The target is the flagellar export protein FliJ from Paenirhodobacter enshiensis.

Target sequence: MSHKRLTQLQRIAEMKRDIELGRLARLAMAREGLTQERQRLQDLTRQAARDGQTSLPGAGAAALFACLTENRDGQITLEQARLEAEIARGKALAATAFGRASVLGKLSREARTAEKPPRPTET

Starting minibinder: MSSSEEEREEVAEAIRELRRLFREKRKAAIRLAEGDADEEELEKIQRKARKVANRLIRRLKGSVSEAVIEALWDLYDSF

Computed backbone of the complex, before any changes:
């Protein structure tokens, strides 16, 4: 296989690598966003529970807070499971693309030295 | 039964209904992800839950601080 074709294949593998790394970065940001939202829900629930201990209308508000946050927490749990599966798959794809780019780089350099005509010499 | 006890029981019943609707919504969302249900079923449950939550927040208005009401409306907007 020619040096030119191997270099072209290497560029394609590097593009695929970069695409997967970008997707992993976005997935990691989404995962962190859900972790932060869960923490905010826990803080709100604690605050509402403290406020609810001081009045009957506050107790109703605290029960409603608990109900709404429980619902959102269930949604976050399902989305976290989906994101972890996507991240695991993305890591595998990135590792494959890294390996392919490395091998193609080596083969391309070897093909270049094999294809380059030797400079003329005496005998 | 006093008028105050009737009002507390009505709020408690509404909160139990909201919890039931959220359980049904979670079940419907799982079924939709598995291909067993459609978005219309989930949207119908969501509309019912929003009506119950809206009524409860409006009942609490004037009885608790404006900061509590604003936080409840923020959670309402998130589901």
């Amino acid at each position: 296989m020619s040096h030119k074709r191997l270099t072209q294949l290497q560029r394609i593998a590097e593009m695929k690598r970069d695409i997967e790394l970008g997707r992993l970065a976005r997935l990691a940001m989404a995962r962190e966003g859900l972790t932060q939202e869960r923490q905010r829900l826990q803080d709100l629930t604690r605050q509402a529970a403290r406020d609810g201990q001081t009045s009957l209308p506050g107790a109703g508000a605290a029960a409603l807070f608990a109900c709404l946050t429980e619902n959102r927490d269930g949604q976050i749990t399902l989305e976290q499971a989906r994101l972890e599966a996507e991240i695991a798959r993305g890591k595998a794809l990135a590792a494959t693309a890294f390996g392919r780019a490395s091998v193609l780089g080596k083969l391309s350099r070897e093909a270049r030295t094999a294809e380059k005509p030797p400079r003329p010499t005496e005998t | 039964m006093s008028s105050s006890e009737e009002e507390r029981e009505e709020v408690a019943e509404a909160i139990r209904e909201l919890r039931r609707l959220f359980r049904e919504k979670r079940k419907a969302a799982i079924r939709l992800a598995e291909g067993d249900a459609d978005e219309e079923e989930l949207e119908k449950i969501q509309r019912k839950a929003r009506k119950v939550a809206n009524r409860l927040i409006r009942r609490l208005k004037g009885s608790v601080s404006e900061a509590v009401i604003e936080a409840l409306w923020d959670l309402y907007d998130s589901f």

All structures and outcomes described here were computed, and none was measured in an experiment.

## Design 1: L75Q

L75, in the binder's third helix, lay against the target's L41, F65, L68 and T69. Replacing it with glutamine left predicted binding about the same, and the starting sequence remained the working design. Q75 still reached F65 and L68, though not L41 or T69. Its methylene groups probably supplied enough nonpolar surface to stand in for leucine.

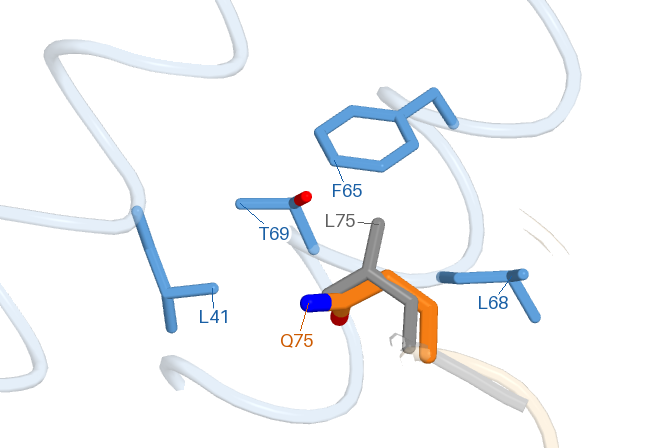
L75Q is shown with target residues L41, F65, L68 and T69, the old side chain in gray, the new one in orange and the target's residues in blue. Each close-up shows one of several predicted models, with close polar atoms joined by dashes; the text counts only contacts that most of the models share.

## Design 2: L18R

In the binder's first helix, L18 rested on the target's C67. The arginine variant came out far behind in the prediction and was dropped. It could not be placed reliably on the target, so its contacts were unknown. A long, charged side chain plausibly fitted poorly against this nonpolar patch.

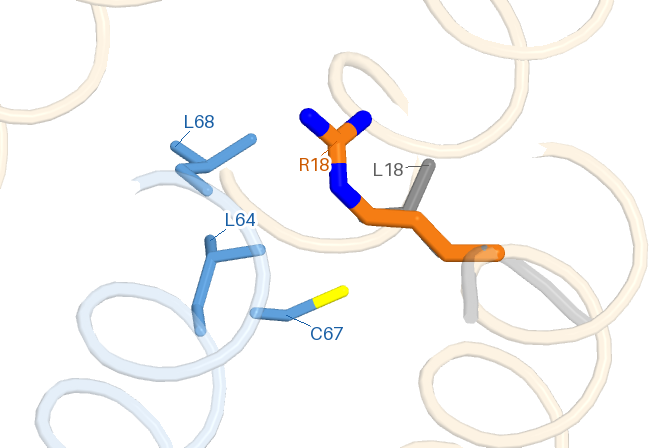
L18R is overlaid on the earlier design's pose, beside target residues L64, C67 and L68.

## Design 3: I15W

One helical turn earlier, the binder's I15 touched the target's A63. Tryptophan here was predicted to diminish binding sharply, and isoleucine stayed. No dependable binding arrangement emerged. The small target alanine probably lets the helices approach closely, leaving too little room for an indole ring.

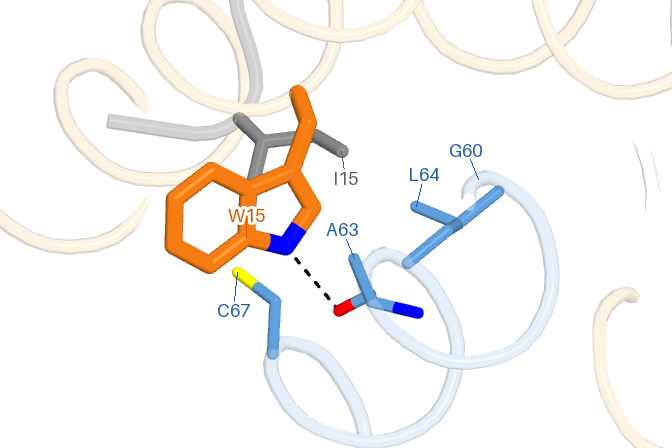
I15W is shown with target residues G60, A63, L64 and C67.

## Design 4: R26H+A71L

R26, in the binder's first helix, had no lasting contact with the target, while A71, in the third, touched the target's F65. The pair came out ahead in the prediction and became the working design.

H26 lay against the target's L78, and L71 reached the target's Q47 as well as F65. The binder's unchanged K25 also gained a hydrogen bond to the target's N71. Both new side chains appeared to cover additional target surface, but their contributions could not be separated.

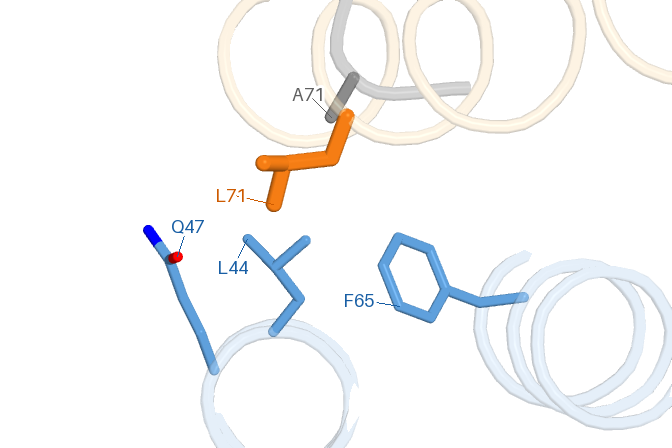
A71L is shown with target residues L44, Q47 and F65.

## Design 5: L60M+L75I

The binder's L60, in the second helix, touched the target's A61, and its L75 met the target's F65, L68 and T69. These mutations made little difference to predicted binding and were not kept. M60 spread across the target's G60, A61 and L64, while I75 retained the leucine's partners. Both sites apparently accepted another nonpolar residue of similar size, and the methionine's wider reach brought no evident advantage.

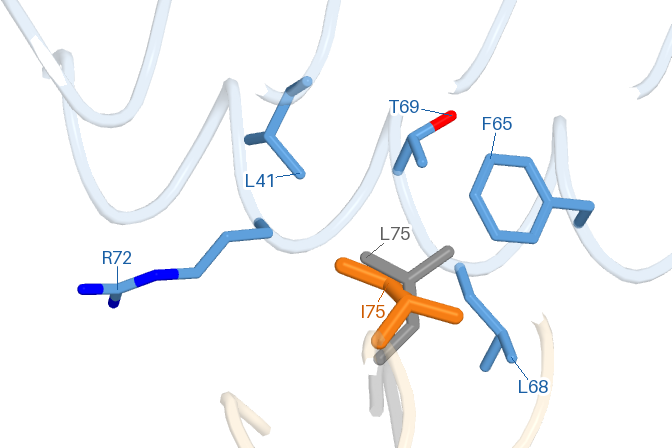
L75I is shown with target residues L41, F65, L68, T69 and R72.

## Design 6: F22M+V68I

F22, in the binder's first helix, covered the target's C67, L68 and N71, and V68, in the third, touched the target's D51. This design fell behind in the prediction and was set aside.

M22 kept the same partners, I68 only grazed the target's D51 and A61, and the binder's F79 picked up the target's N71. A flexible methionine may have filled the site less well than a flat ring, although the looser contact at binder position 68 could equally have been responsible.

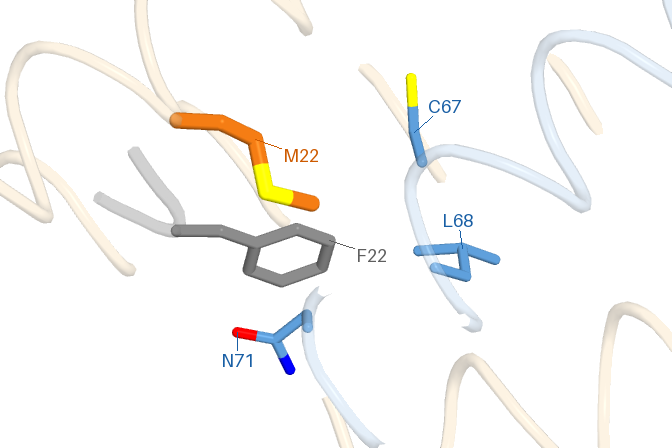
F22M is shown with target residues C67, L68 and N71.

## Design 7: R19L+L60K

The binder's R19, in the first helix, leaned on the target's C67 and formed a salt bridge with its E70. The binder's L60 touched the target's A61. Together the mutations were predicted to diminish binding greatly, and neither was retained.

The complex was too uncertain for contacts to be read. Leucine cannot form the salt bridge, and lysine brought a charge to a nonpolar contact, so either change could have done the damage.

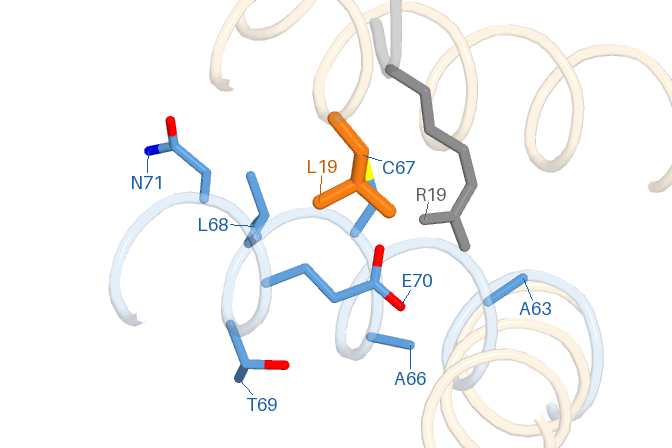
R19L is overlaid on the earlier design's pose, with target residues including A63, C67, E70 and N71.

## Design 8: L18E+L72I

The binder's L18 sat on the target's C67, and its L72, in the third helix, met the target's L64 and F65. The prediction put this pair far behind, leaving the working design unchanged.

The variant had no well-defined position on the target. Taken with L18R, this suggested that binder position 18 tolerates neither sign of charge. However, isoleucine branches closer to the backbone than leucine and might also have disturbed the fit at position 72.

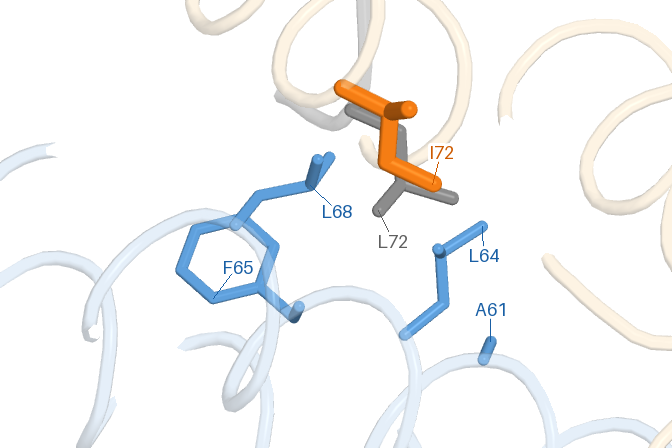
L72I is overlaid on the earlier design's pose, beside target residues A61, L64, F65 and L68.

## Design 9: R50K

R50, in the binder's second helix, made no consistent contact with the target. With lysine there, predicted binding held steady, and the mutation was not adopted. K50 also stayed clear of the target, as expected for a charge-preserving swap outside the interface. The binder's L71 lost contact with the target's Q47 at no apparent cost.

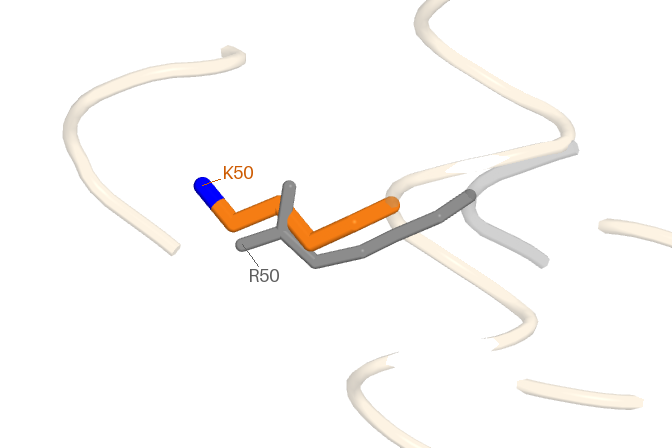
R50K is shown with no target residue near enough to be drawn.

## Design 10: R8W+L60T

Early in the binder's first helix, R8 rested against the target's L56, while the binder's L60 touched the target's A61. This combination came out far behind in the prediction and was discarded. No trustworthy model of the complex resulted. Tryptophan may have crowded this end of the site, or the shorter, more polar threonine may have left the target's A61 poorly covered.

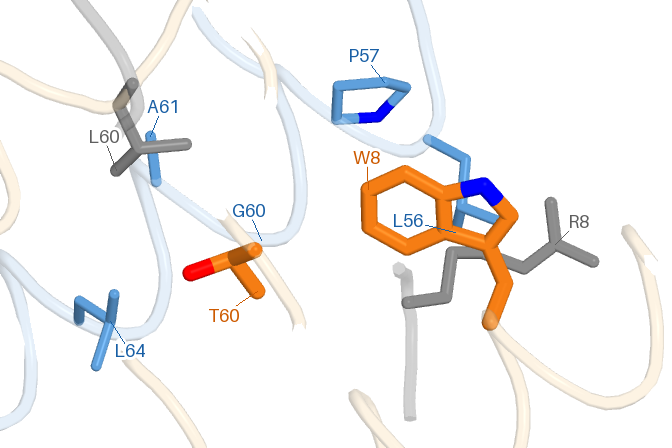
R8W+L60T is shown with target residues L56, P57, G60, A61 and L64.

## Design 11: S63W+L75W

S63, in the loop after the binder's second helix, touched the target's P57, and the binder's L75 lay on the target's F65, L68 and T69. A large loss of binding was predicted, so both original residues stayed. The binder's placement became unreliable. Two bulky rings at existing contacts could have held the partners apart, though one alone might have been enough.

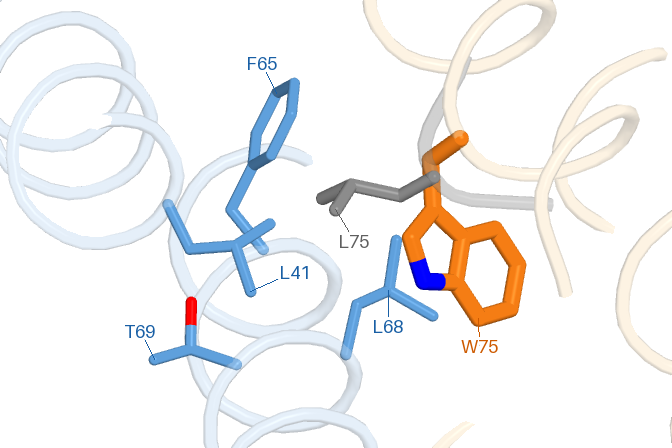
L75W is shown with target residues L41, F65, L68 and T69.

## Design 12: R8F+I15V

The binder's R8 contacted the target's L56, and its I15 now contacted both A63 and L64. The pair came out roughly level in the prediction and was not carried forward.

F8 touched the target's L56, A59 and G60, and V15 kept the isoleucine's partners. The binder's V11 gained the target's G60, while its L71 lost Q47. Position 8 evidently could hold an aromatic ring, at least in this pairing. Beside I15W, the result suggested that position 15 accepts a smaller side chain more readily than a much larger one.

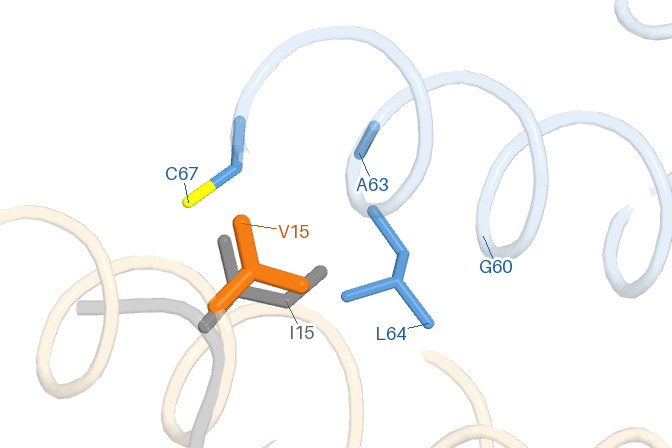
I15V is shown with target residues G60, A63, L64 and C67.

## Design 13: F79I

F79, the binder's C-terminal residue, lay against the target's L68. Isoleucine was predicted to boost binding, and this variant became the working design.

I79 kept the L68 contact, and both it and the binder's S78 formed backbone hydrogen bonds with the target's Q75. The binder's I15 gained the target's G60, while its L71 lost Q47. The smaller side chain probably let the end of the chain settle where its backbone could meet the glutamine.

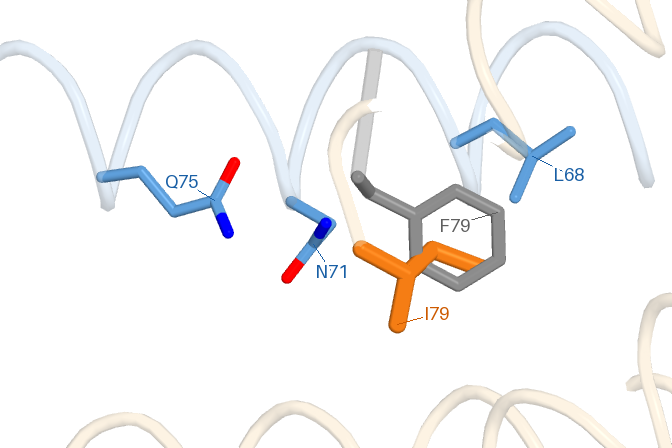
F79I is shown with target residues L68, N71 and Q75.

## Design 14: S4E

Near the start of the binder's first helix, S4 had no stable contact with the target. Glutamate neither boosted nor diminished predicted binding appreciably, so serine stayed. E4 found no partner either, and its charge was presumably too distant to matter.

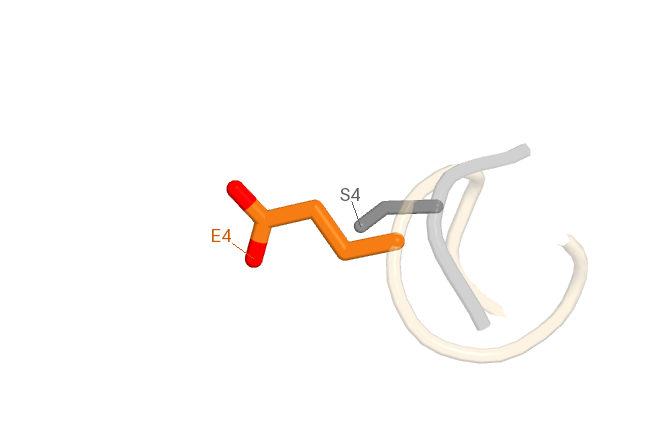
S4E is shown with no target residue close enough to appear.

## Design 15: R19F+S78M

The binder's R19 touched the target's C67 and paired with its E70. S78, at the end of the binder's third helix, touched the target's R72 and made a backbone hydrogen bond with its Q75. This design finished far behind in the prediction and was dropped.

Its binding geometry could not be established. As in design 7, a steep decline accompanied a nonpolar replacement for R19, pointing to the salt bridge as important. Each case included a second mutation, however, so this remained an inference.

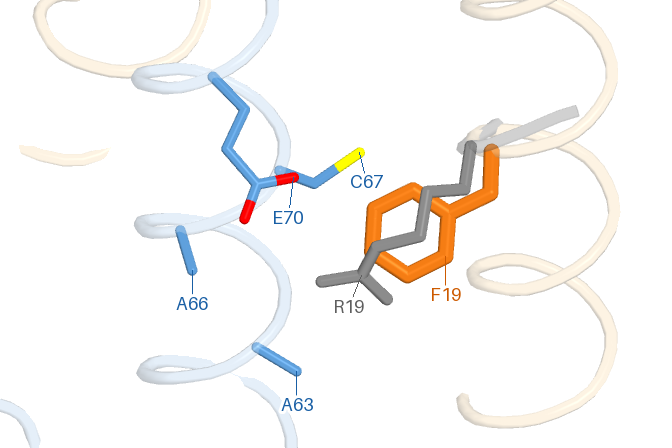
R19F is overlaid on the earlier design's pose, beside target residues A63, A66, C67 and E70.

## Design 16: L56D+V68F

The binder's L56, in the second helix, touched the target's L64, and the binder's V68 now rested on the target's own L56. Predicted binding was essentially unchanged, and the working design stood.

D56 still touched the target's L64, and F68 met its A61 and F65. The binder's L72 gained the target's L68, while the binder's V64 and I79 lost P57 and L68, respectively. The new ring may have offset a cost from the aspartate, or both changes may simply have been tolerated.

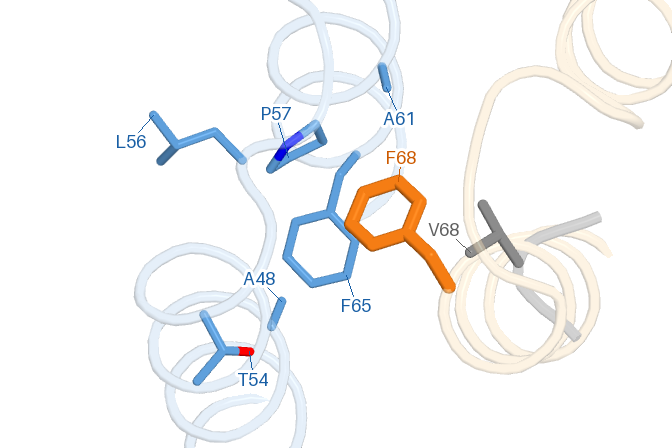
V68F is shown with target residues A48, T54, L56, P57, A61 and F65.

## Design 17: S78A

The binder's S78 touched the target's R72 and held a backbone hydrogen bond to its Q75. Alanine came out about even in the prediction and was not kept. A78 lost the R72 contact but preserved the hydrogen bond, suggesting that the serine hydroxyl contributed little.

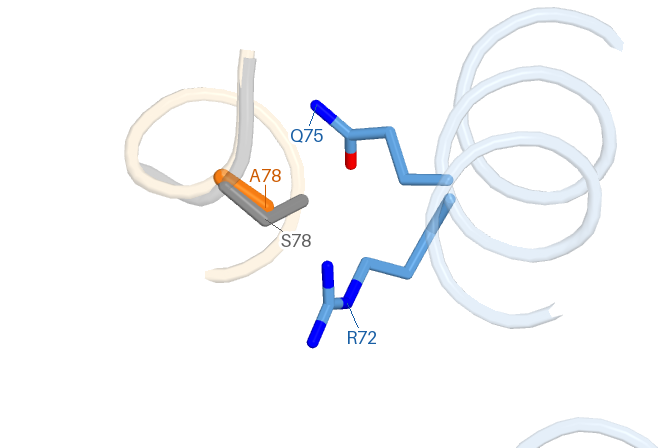
S78A is shown with target residues R72 and Q75.

## Design 18: L75Q+S78K

The binder's L75 lay on the target's F65, L68 and T69, while its S78 touched the target's R72 and shared the backbone hydrogen bond with Q75. This pair was predicted to boost binding and became the working design.

The binder's Q75 kept F65 and L68. K78 preserved the serine's contacts and added a salt bridge with the target's E37, despite lying near the like charge of R72. Elsewhere, the binder's R8 and S63 regained the target's L56 and P57, and its I15 lost G60. Since L75Q alone had been neutral, the salt bridge was a plausible source of the gain, but that comparison used the starting sequence and S78K was never tried alone.

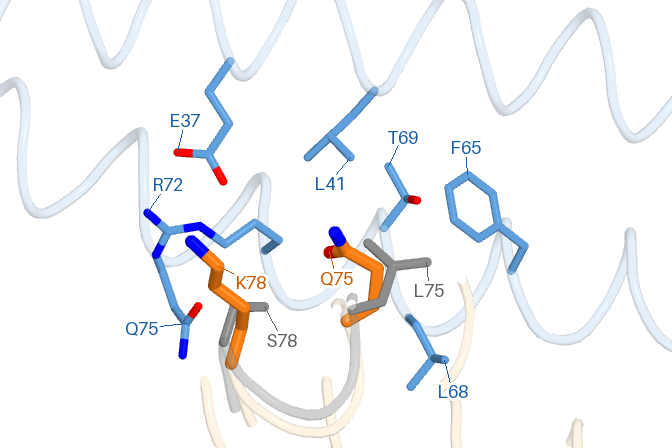
L75Q+S78K is shown with target residues E37, L41, F65, L68, T69, R72 and Q75.

## What the predictions favor

Design 18 was the best overall. It carried R26H+A71L+L75Q+S78K+F79I, came out far ahead of the starting sequence in the prediction, and had a confidently modelled interface.

Final sequence: MSSSEEEREEVAEAIRELRRLFREKHKAAIRLAEGDADEEELEKIQRKARKVANRLIRRLKGSVSEAVIELLWDQYDKI

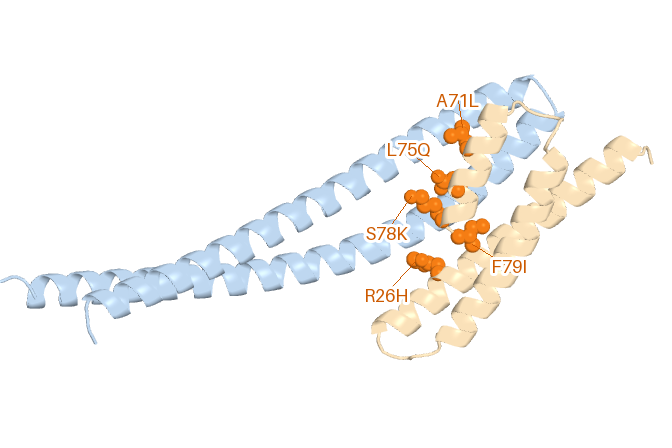
The whole final complex is shown with the target in pale blue, the binder in pale orange and the side chains that differ from the start as orange spheres.

The predictions favored close-fitting nonpolar side chains along the target's helical stretch from P57 to L68. On the binder, that meant isoleucine or valine at 15, leucine at 18 and 72, leucine or methionine at 60, and probably phenylalanine at 22. Binder position 75 accepted leucine, isoleucine or glutamine against the target's F65 and L68. H26 and L71, introduced together, extended coverage to the target's L78 and, in the final model, G74 and L44.

Around this core, the favored design had polar partners for the target's side chains: R19 for E70, K25 for N71, K78 for E37, and the backbone at position 78 for Q75. At binder position 79, isoleucine was preferred to phenylalanine.

The clearest things to avoid were arginine at binder position 18 and tryptophan at 15. Paired mutations also cast suspicion on glutamate at 18, nonpolar replacements for R19, lysine or threonine at 60, and tryptophan at 8, 63 or 75. Changes away from the interface, at 4 and 50, offered no predicted benefit.